# Fitting a helical minibinder to a HicA toxin

How can a helix, whose backbone hydrogen bonds are largely spent on itself, hold a surface of strands and loops? Its side chains have to do nearly everything: partner exposed backbone, cover nonpolar patches and answer positive charges. That was the problem posed by our target, a HicA family toxin of a type II toxin-antitoxin system from the Terrabacteria group. Structures and binding outcomes alike were computational estimates, and none was measured.

The target sequence: MTRLEKLVELFLRKPSEVSFQDVVKVLEAFGYKERPSKSGHRVFTKMGEYAITVPTVKGRRVKQAYVRKILERLGLEEWYEKQHNP

The starting minibinder, 74 residues long: SLIEDTLDYMDYVKDNYEDEDPEDVYEQMDFAENKIEELEDEKEKKKYKKRFKKLQKVVLKVMKKKIKEMLKNQ

The two are predicted to dock like this:
């Protein structure tokens, strides 16, 4: 299982929090780029897609509500199933 | 929501416009406006239109400023 697949599996468990670094890794793997920001609200964009805003706790942690938002926006459940049930 | 995320991006651009590509900014504004117009709930639509118009004014102002700066440096 790839490192991306393990990370997506973590998100699919819907943990109460994940690290912001893990959020960045997932979003970048799906073609989003982080916009420079001075605020605790981190913004990610991808051409042709709606922006994704990720509030953080002390710049380090991302709460479950936003884990679920990312799951839905990226279709991670469907993506994971395709990796394991071709 | 998709509307909230695009409006949040516009709010981000208001204060951070120097690093943003105007084409990306305009695309997100189009996404927000189009999605707001699709709403069936008139109360919700009015709320988002008001917020969108307020943000649009400021974002367009800073984008004009950035584009002038870009053209000067060509």
């Amino acid at each position: 299982m790839t490192r991306l697949e393990k990370l997506v599996e973590l998100f699919l468990r819907k943990p109460s929090e994940v690290s912001f670094q893990d959020v960045v890794k997932v979003l970048e793997a799906f073609g989003y780029k982080e916009r420079p920001s001075k605020s605790g609200h981190r913004v990610f964009t991808k051409m042709g897609e709606y922006a994704i805003t990720v509030p953080t706790v002390k710049g380090r942690r991302v709460k479950q509500a936003y884990v679920r938002k990312i799951l839905e926006r990226l279709g991670l459940e469907e993506w994971y199933e395709k990796q394991h049930n071709p | 929501s998709l509307i909230e995320d695009t409006l949040d991006y516009m709010d981000y651009v208001k204060d951070n416009y120097e690093d943003e590509d105007p084409e990306d900014v305009y695309e997100q504004m189009d996404f927000a406006e189009n999605k707001i117009e699709e709403l069936e709930d008139e109360k919700e639509k009015k709320k988002y239109k008001k917020r969108f118009k307020k943000l649009q004014k400021v974002v367009l102002k800073v984008m004009k400023k950035k584009i002038k700066e870009m053209l000067k440096n060509q």

On the binder's first helix, Leu2 and Thr6 lay against target Tyr50, while Asp5 formed salt bridges with target Lys69 and Arg73. Further along, binder Tyr9 covered target Val43 and Thr45, and binder Tyr12 met the target loop from Arg35 to Ser37. The second helix brought Glu27, Gln28 and Phe31 to another target loop, around Gly48 to Ala51.

At each step, a script made one or more swaps in the best design so far, which we will call the parent sequence.

## The Tyr50 loop and its surroundings

Step 1 tried p.Gln28Met in the second helix, and the variant was a poorer predicted binder. The glutamine had hydrogen-bonded to the backbone of target Glu49 and Ala51 and rested against Tyr50 and Ala51. Methionine could not supply those bonds, which may have mattered in this background, although the variant could not be placed reliably.

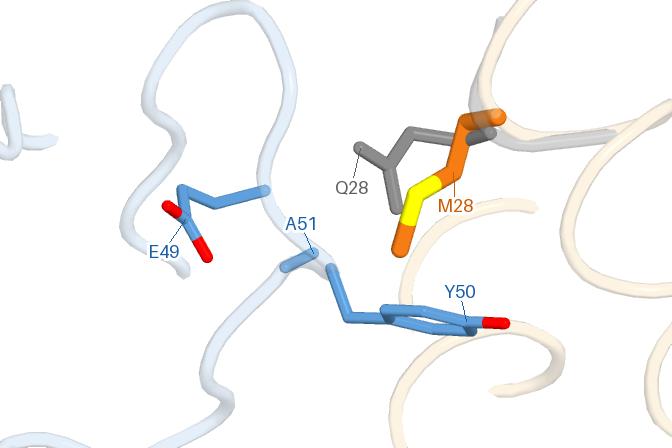
The p.Gln28Met variant laid onto the earlier pose, with the old side chain gray, the new one orange, and target Glu49, Tyr50 and Ala51 blue. Only one of the repeated predictions is pictured each time, with dashes for its possible hydrogen bonds; the text goes by what most predictions agree on, which may be fewer bonds.

Step 2 combined p.Tyr9Ser and p.Lys35Ala, which together were expected to reduce affinity greatly. Serine was too small to replace a ring over target Val43 and Thr45, whereas the lysine had only grazed target Tyr50. The lost ring seemed the likelier cause, but the swaps were not separated and no dependable complex emerged.

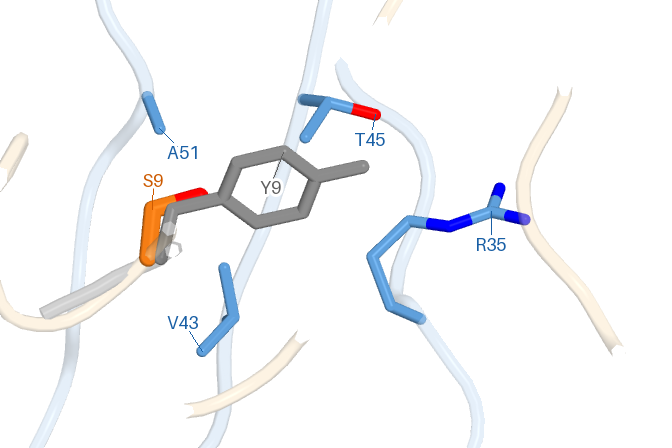
The p.Tyr9Ser swap overlaid on the earlier pose, near target Arg35, Val43, Thr45 and Ala51.

In step 3, p.Leu2Lys and p.Val13Ala gave a design predicted to bind better, and it became the parent sequence. Binder Lys2 lay against target Tyr50 and Arg73, as leucine had, while position 13, also in the first helix, had no consistent contact either way. Lysine can pack with its hydrocarbon stem and leave its charge in water, but the unchanged contacts did not explain the gain.

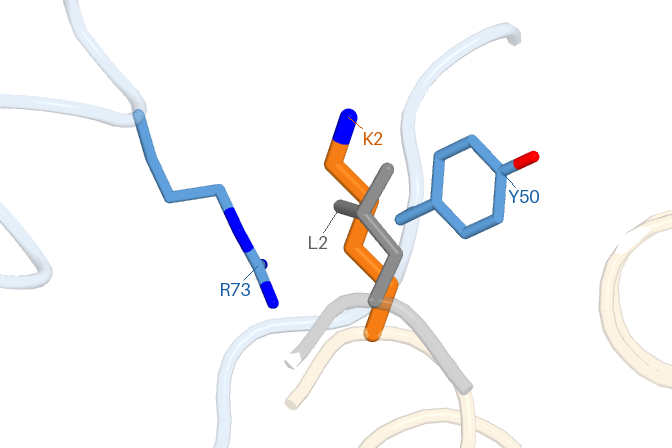
The p.Leu2Lys swap beside target Tyr50 and Arg73.

Step 4, p.Glu27Met, was predicted to be strongly deleterious and was dropped. This second-helix glutamate had hydrogen-bonded to the backbone of target Gly48. The parent sequence may have depended on that bond at this stage, though the methionine variant's placement was too uncertain to tell.

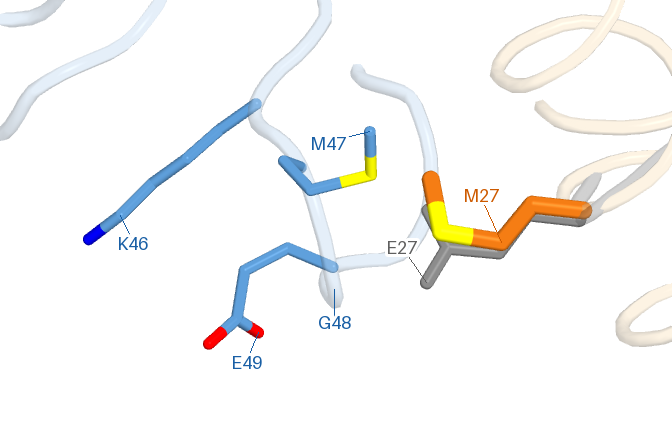
The p.Glu27Met swap with target Lys46, Met47, Gly48 and Glu49.

Step 5 returned to p.Gln28Met, which was now expected to enhance affinity and was kept. Methionine gave up glutamine's backbone bonds and only brushed target Lys46, Met47, Glu49 and Ala51, and binder Glu27 lost its bond to target Gly48. Meanwhile, new hydrogen bonds joined binder Thr6 to the backbone of target Ala51, and binder Asp8 to target Thr53. Perhaps, with Lys2 and Ala13 in the binder, loosening the second helix let the first settle better. The same swap had produced opposite outcomes in two backgrounds.

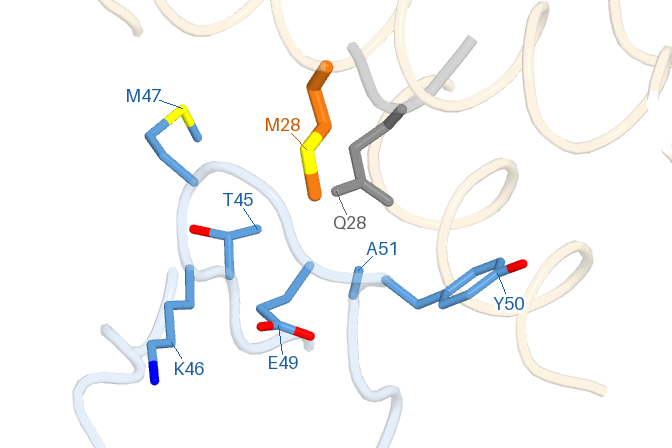
The p.Gln28Met swap among target Thr45, Lys46, Met47, Glu49, Tyr50 and Ala51.

## The loops at Pro36 and Gly48

With p.Asn16Phe, step 6 produced a design expected to be a weaker binder, so asparagine stayed. It had made glancing contact with target Pro36 from the first helix. Phenylalanine found no lasting partner, and the bond from binder Asp8 to target Thr53 disappeared. The ring apparently added nonpolar bulk with nothing to cover.

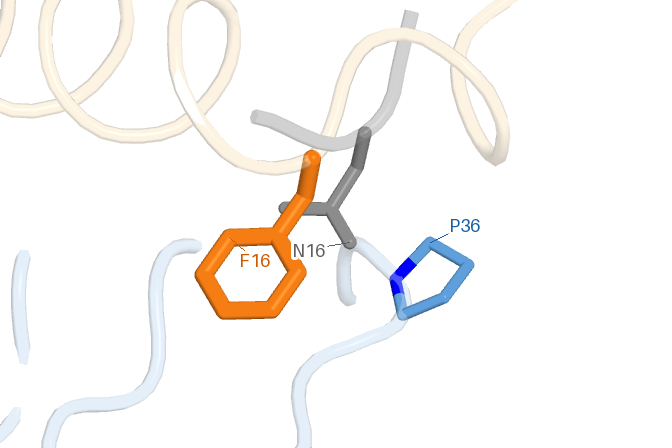
The p.Asn16Phe swap near target Pro36.

Step 7 introduced p.Phe31Asn, and the design was predicted to bind far worse. The phenyl ring had rested across target Gly48, Glu49 and Tyr50. A short, polar amide probably could not cover that stretch, although no trustworthy arrangement was available to inspect.

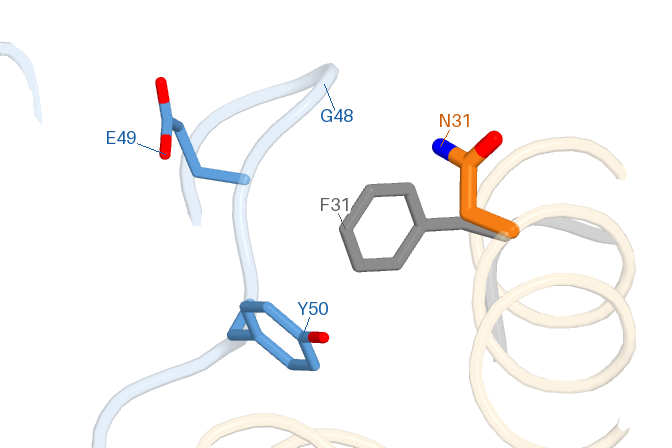
The p.Phe31Asn variant overlaid on the earlier pose, with target Gly48, Glu49 and Tyr50.

At the same position, step 8 tried p.Phe31Tyr and yielded a much poorer predicted binder. Tyrosine touched the same target residues, so the contacts offered no explanation. Its hydroxyl may have been crowded, or shielded from water without a partner. The parent sequence kept phenylalanine.

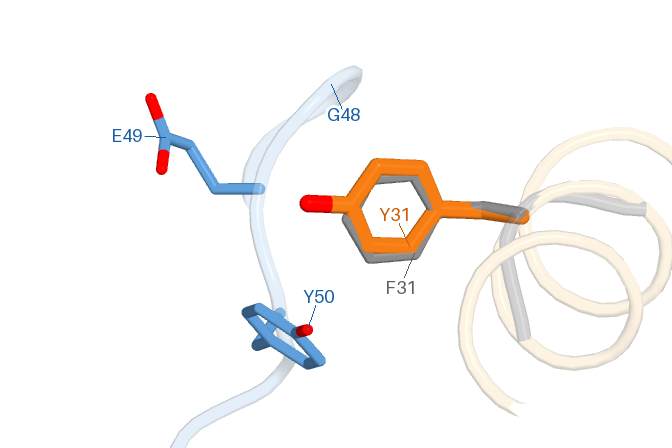
The p.Phe31Tyr swap against target Gly48, Glu49 and Tyr50.

Step 9, p.Asp19Gln, was predicted to be beneficial and was carried forward. At the end of the first helix, aspartate had by then only skimmed target Arg35 and Pro36, whereas glutamine hydrogen-bonded to the Pro36 backbone. Proline offers a carbonyl but no backbone NH, so the gain plausibly came from a longer side chain able to donate a hydrogen bond.

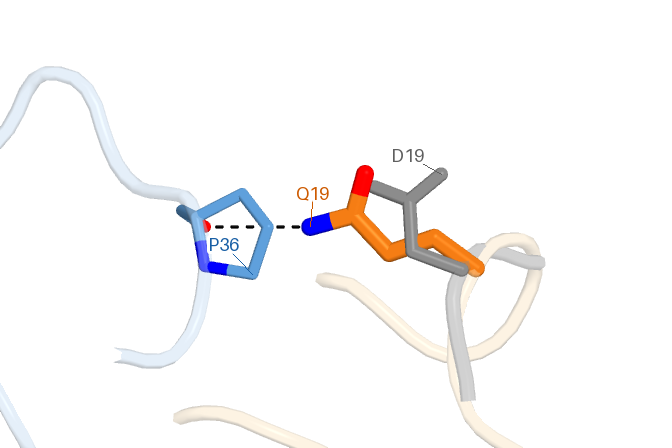
The p.Asp19Gln swap beside target Pro36.

## Along the binder's first helix

Step 10 made p.Asp11Glu, a swap predicted to be neutral and not retained. Neither acid held a contact with the target, so lengthening the side chain while preserving its charge presumably changed little.

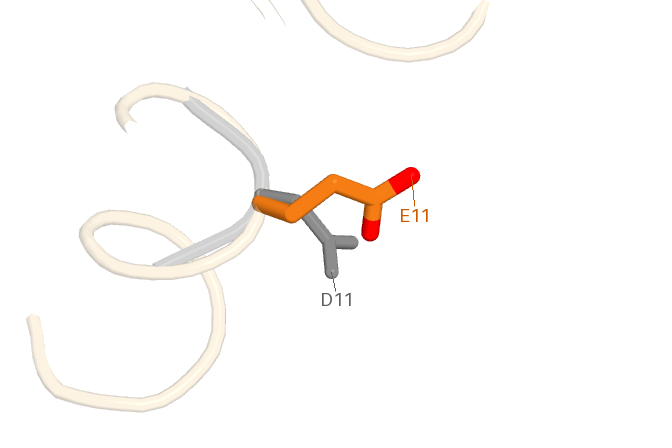
The p.Asp11Glu swap, with no target residue close enough to draw.

Step 11 brought together p.Lys2Met, p.Asp8Asn and p.Tyr9Met, and the result was expected to be a far weaker binder. All three positions had been engaged: the lysine with target Tyr50 and Arg73, the aspartate with target Thr53, and the tyrosine with target Arg35, Val43 and Thr45. Two charges and a ring went at once, leaving no reliable binding mode and no way to apportion blame. None of the swaps was kept.

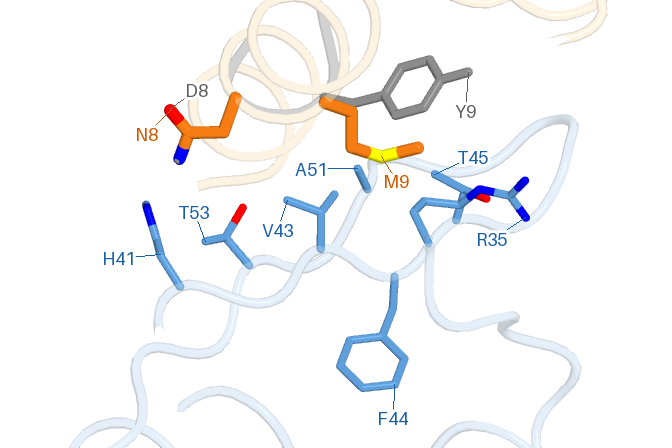
The p.Tyr9Met and p.Asp8Asn swaps overlaid on the earlier pose, near target residues including Arg35, Val43, Thr45 and Thr53.

In step 12, p.Tyr12Met was expected to reduce affinity sharply and was set aside. Tyrosine had lain along target Arg35, Pro36 and Ser37 while hydrogen-bonding to the Pro36 backbone. Methionine kept none of this, and the binder shifted: its Asp5 lost packing with target Ile52 and a bond to the target Thr53 backbone, and its Asp8 also released Thr53. The tyrosine thus seemed to help position the whole helix.

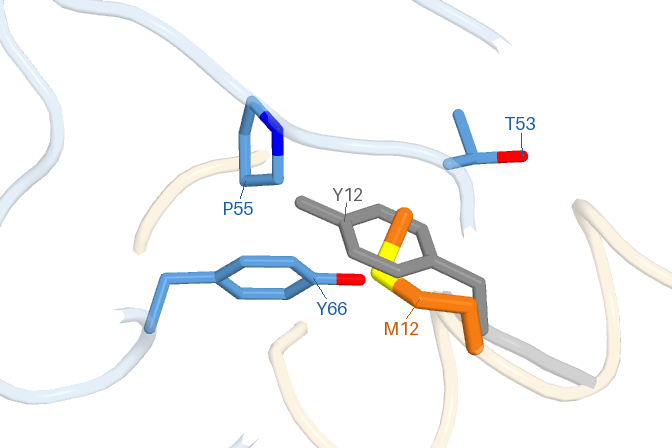
The p.Tyr12Met swap, with the old binder laid onto the new pose and target Thr53, Pro55 and Tyr66 drawn.

## Around Met47 and the interface rim

Step 13 combined p.Glu23Ala, p.Asp24Leu and p.Glu27Ala, giving a better predicted binder that became the parent sequence. Binder position 23 stayed clear of the target. At 24, aspartate's packing with target Met47 gave way to light leucine contacts with target Arg35, Thr45 and Met47. Binder Ala27 still rested on Met47, and binder Met28 now settled against target Ala51.

Removing three acids from the second helix may have suited the nonpolar Met47, though no single swap could be credited. Unlike in step 4, the replacement at 27 was small, and the glutamate's hydrogen bond had already gone.

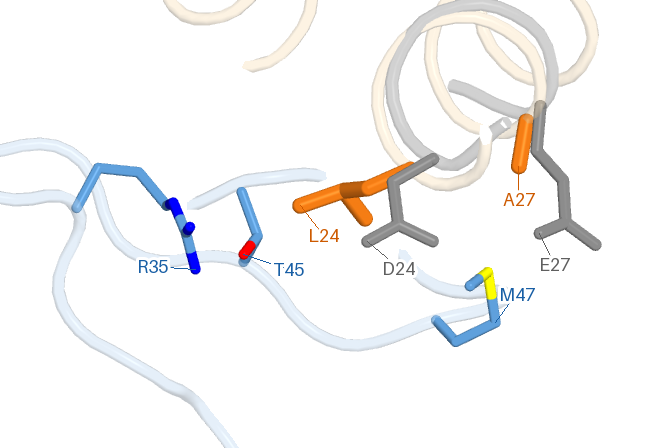
The p.Asp24Leu and p.Glu27Ala swaps with target Arg35, Thr45 and Met47.

Step 14 repeated p.Asp11Glu, and the variant was predicted to bind about as well as the parent sequence, which stood. Position 11 again had no steady partner. Binder Asp8 lost its bond to target Thr53, suggesting that this bond alone counted for little.

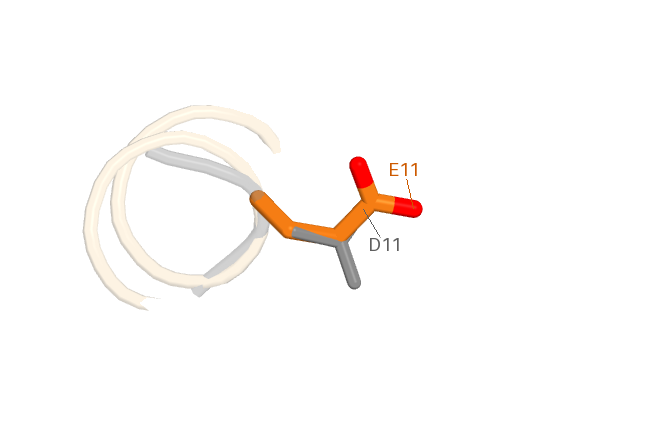
The p.Asp11Glu swap, with no target residue within drawing distance.

## The side chains surrounding Tyr50

Step 15, the reversion p.Lys2Leu, was predicted to be strongly deleterious, so lysine stayed. Both residues lay against target Tyr50 and Arg73. Elsewhere, binder Met28 gained contact with target Thr45, and binder Ala27 lost target Met47. This step isolated a preference for lysine in this background, although the local contacts did not reveal why.

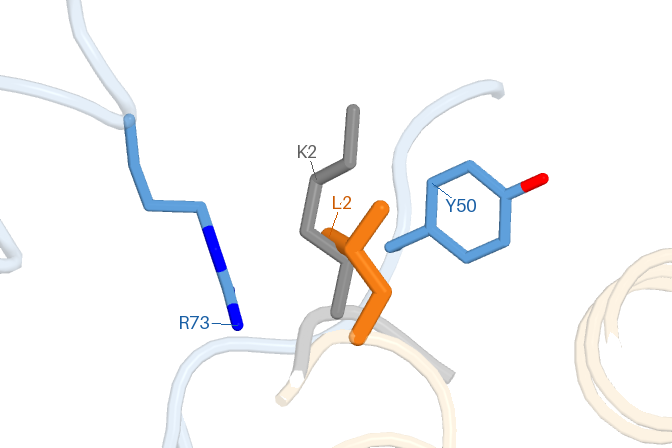
The p.Lys2Leu swap beside target Tyr50 and Arg73.

In step 16, p.Gln19Lys, p.Phe31Met and p.Lys72Ala were together predicted to be neutral and were not adopted. Binder Lys19 lacked glutamine's bond to target Pro36, Met31 covered the same target stretch as phenylalanine, and position 72, in the third helix, stayed out of contact. Binder Met28 traded target Ala51 for Thr45, and binder Ala27 left target Met47. Flexible, nonpolar methionine seemed a tolerable substitute at 31, though opposing effects could have cancelled.

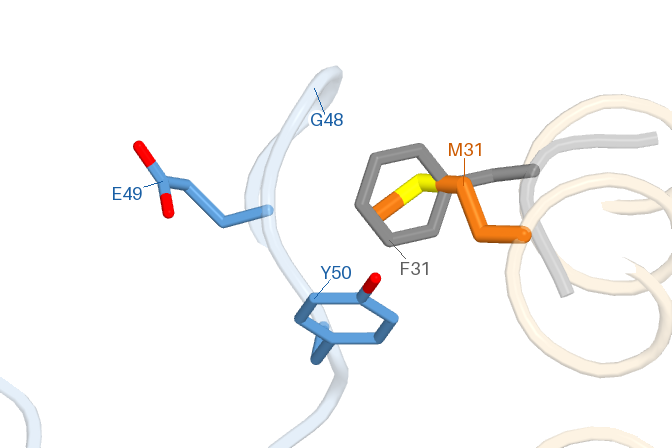
The p.Phe31Met swap against target Gly48, Glu49 and Tyr50.

Step 17 placed p.Ile3Tyr near the start of the first helix, making a far poorer predicted binder that was discarded. Isoleucine had scarcely reached target Tyr50, so lost contact hardly explained the fall. The larger ring might have crowded that corner, but the complex was too uncertain to confirm it.

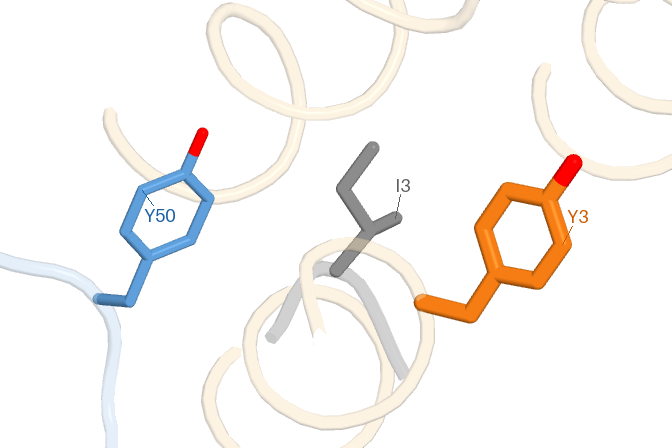
The p.Ile3Tyr variant overlaid on the earlier pose, near target Tyr50.

Step 18 joined p.Lys2Trp, p.Asp5Leu and p.Met28Tyr in a design predicted to bind much worse, leaving the parent sequence unchanged. Leucine could reproduce neither aspartate's salt bridges to target Lys69 and Arg73 nor its bond to the target Thr53 backbone. Bulky rings also replaced flexible chains beside target Tyr50 and Ala51. Any of these changes might have contributed, and no convincing placement was found.

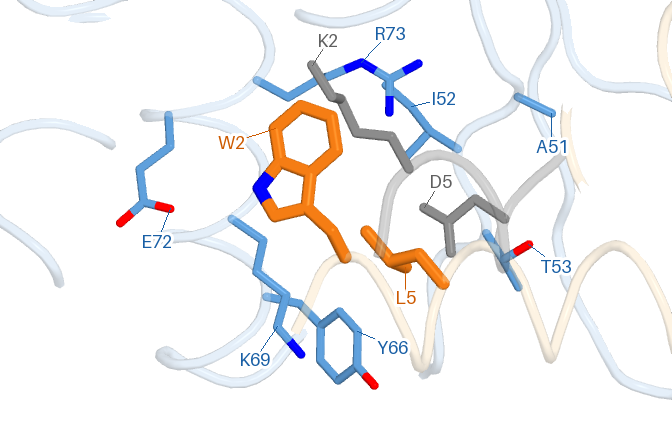
The p.Asp5Leu and p.Lys2Trp swaps near target residues including Ile52, Thr53, Lys69 and Arg73.

Step 19 tried p.Phe31Trp, which was expected to reduce affinity greatly and was not kept. Phenylalanine had fitted over target Gly48, Glu49 and Tyr50, whereas the tryptophan variant had no well-defined position. Its double ring was plausibly too large for that spot.

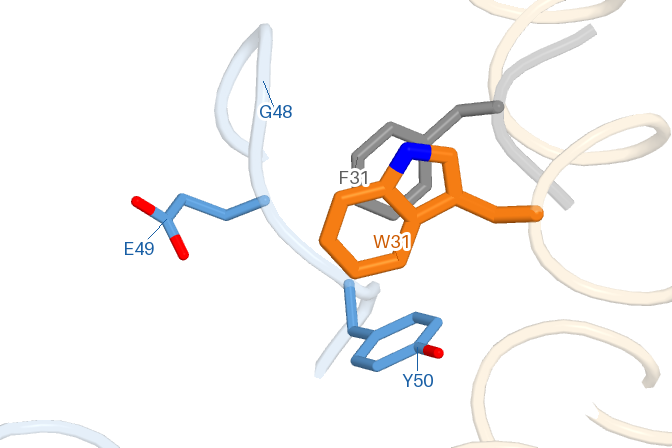
The p.Phe31Trp swap with target Gly48, Glu49 and Tyr50.

## The interface as a whole

The best design was the one from step 13, a far better predicted binder than the start, with a confidently modelled interface. It carried p.Leu2Lys, p.Val13Ala, p.Asp19Gln, p.Glu23Ala, p.Asp24Leu, p.Glu27Ala and p.Gln28Met.

Its sequence: SKIEDTLDYMDYAKDNYEQEDPALVYAMMDFAENKIEELEDEKEKKKYKKRFKKLQKVVLKVMKKKIKEMLKNQ

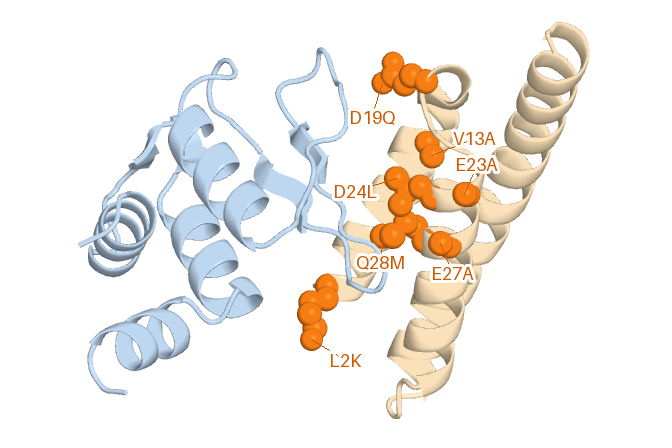
The whole final complex, with the target pale blue, the binder pale orange, and side chains differing from the start as orange spheres.

So what did this target want? On the binder's first helix, the predictions favored lysine over leucine at 2, beside target Tyr50 and Arg73, and favored tyrosine at 12 and glutamine at 19, both bonding to the target Pro36 backbone. They also supported an acid at 5 facing target Lys69 and Arg73, and an aromatic ring at 9 over target Val43 and Thr45, though those two were changed only alongside other swaps. Binder Thr6 and Glu20 added polar links to target Ala51 and Arg35 but were never varied.

On the second helix, the predictions favored a less acidic face toward target Met47, with leucine at 24 and alanine at 27 arriving together, and methionine at 28 only after the first helix had changed. Position 31 called for a nonpolar side chain of moderate size: phenylalanine, or possibly methionine.

They argued against removing either interface tyrosine from the binder, placing rings at 3 or 16, and adding polarity or bulk at 31, where even one extra hydroxyl carried a large predicted cost.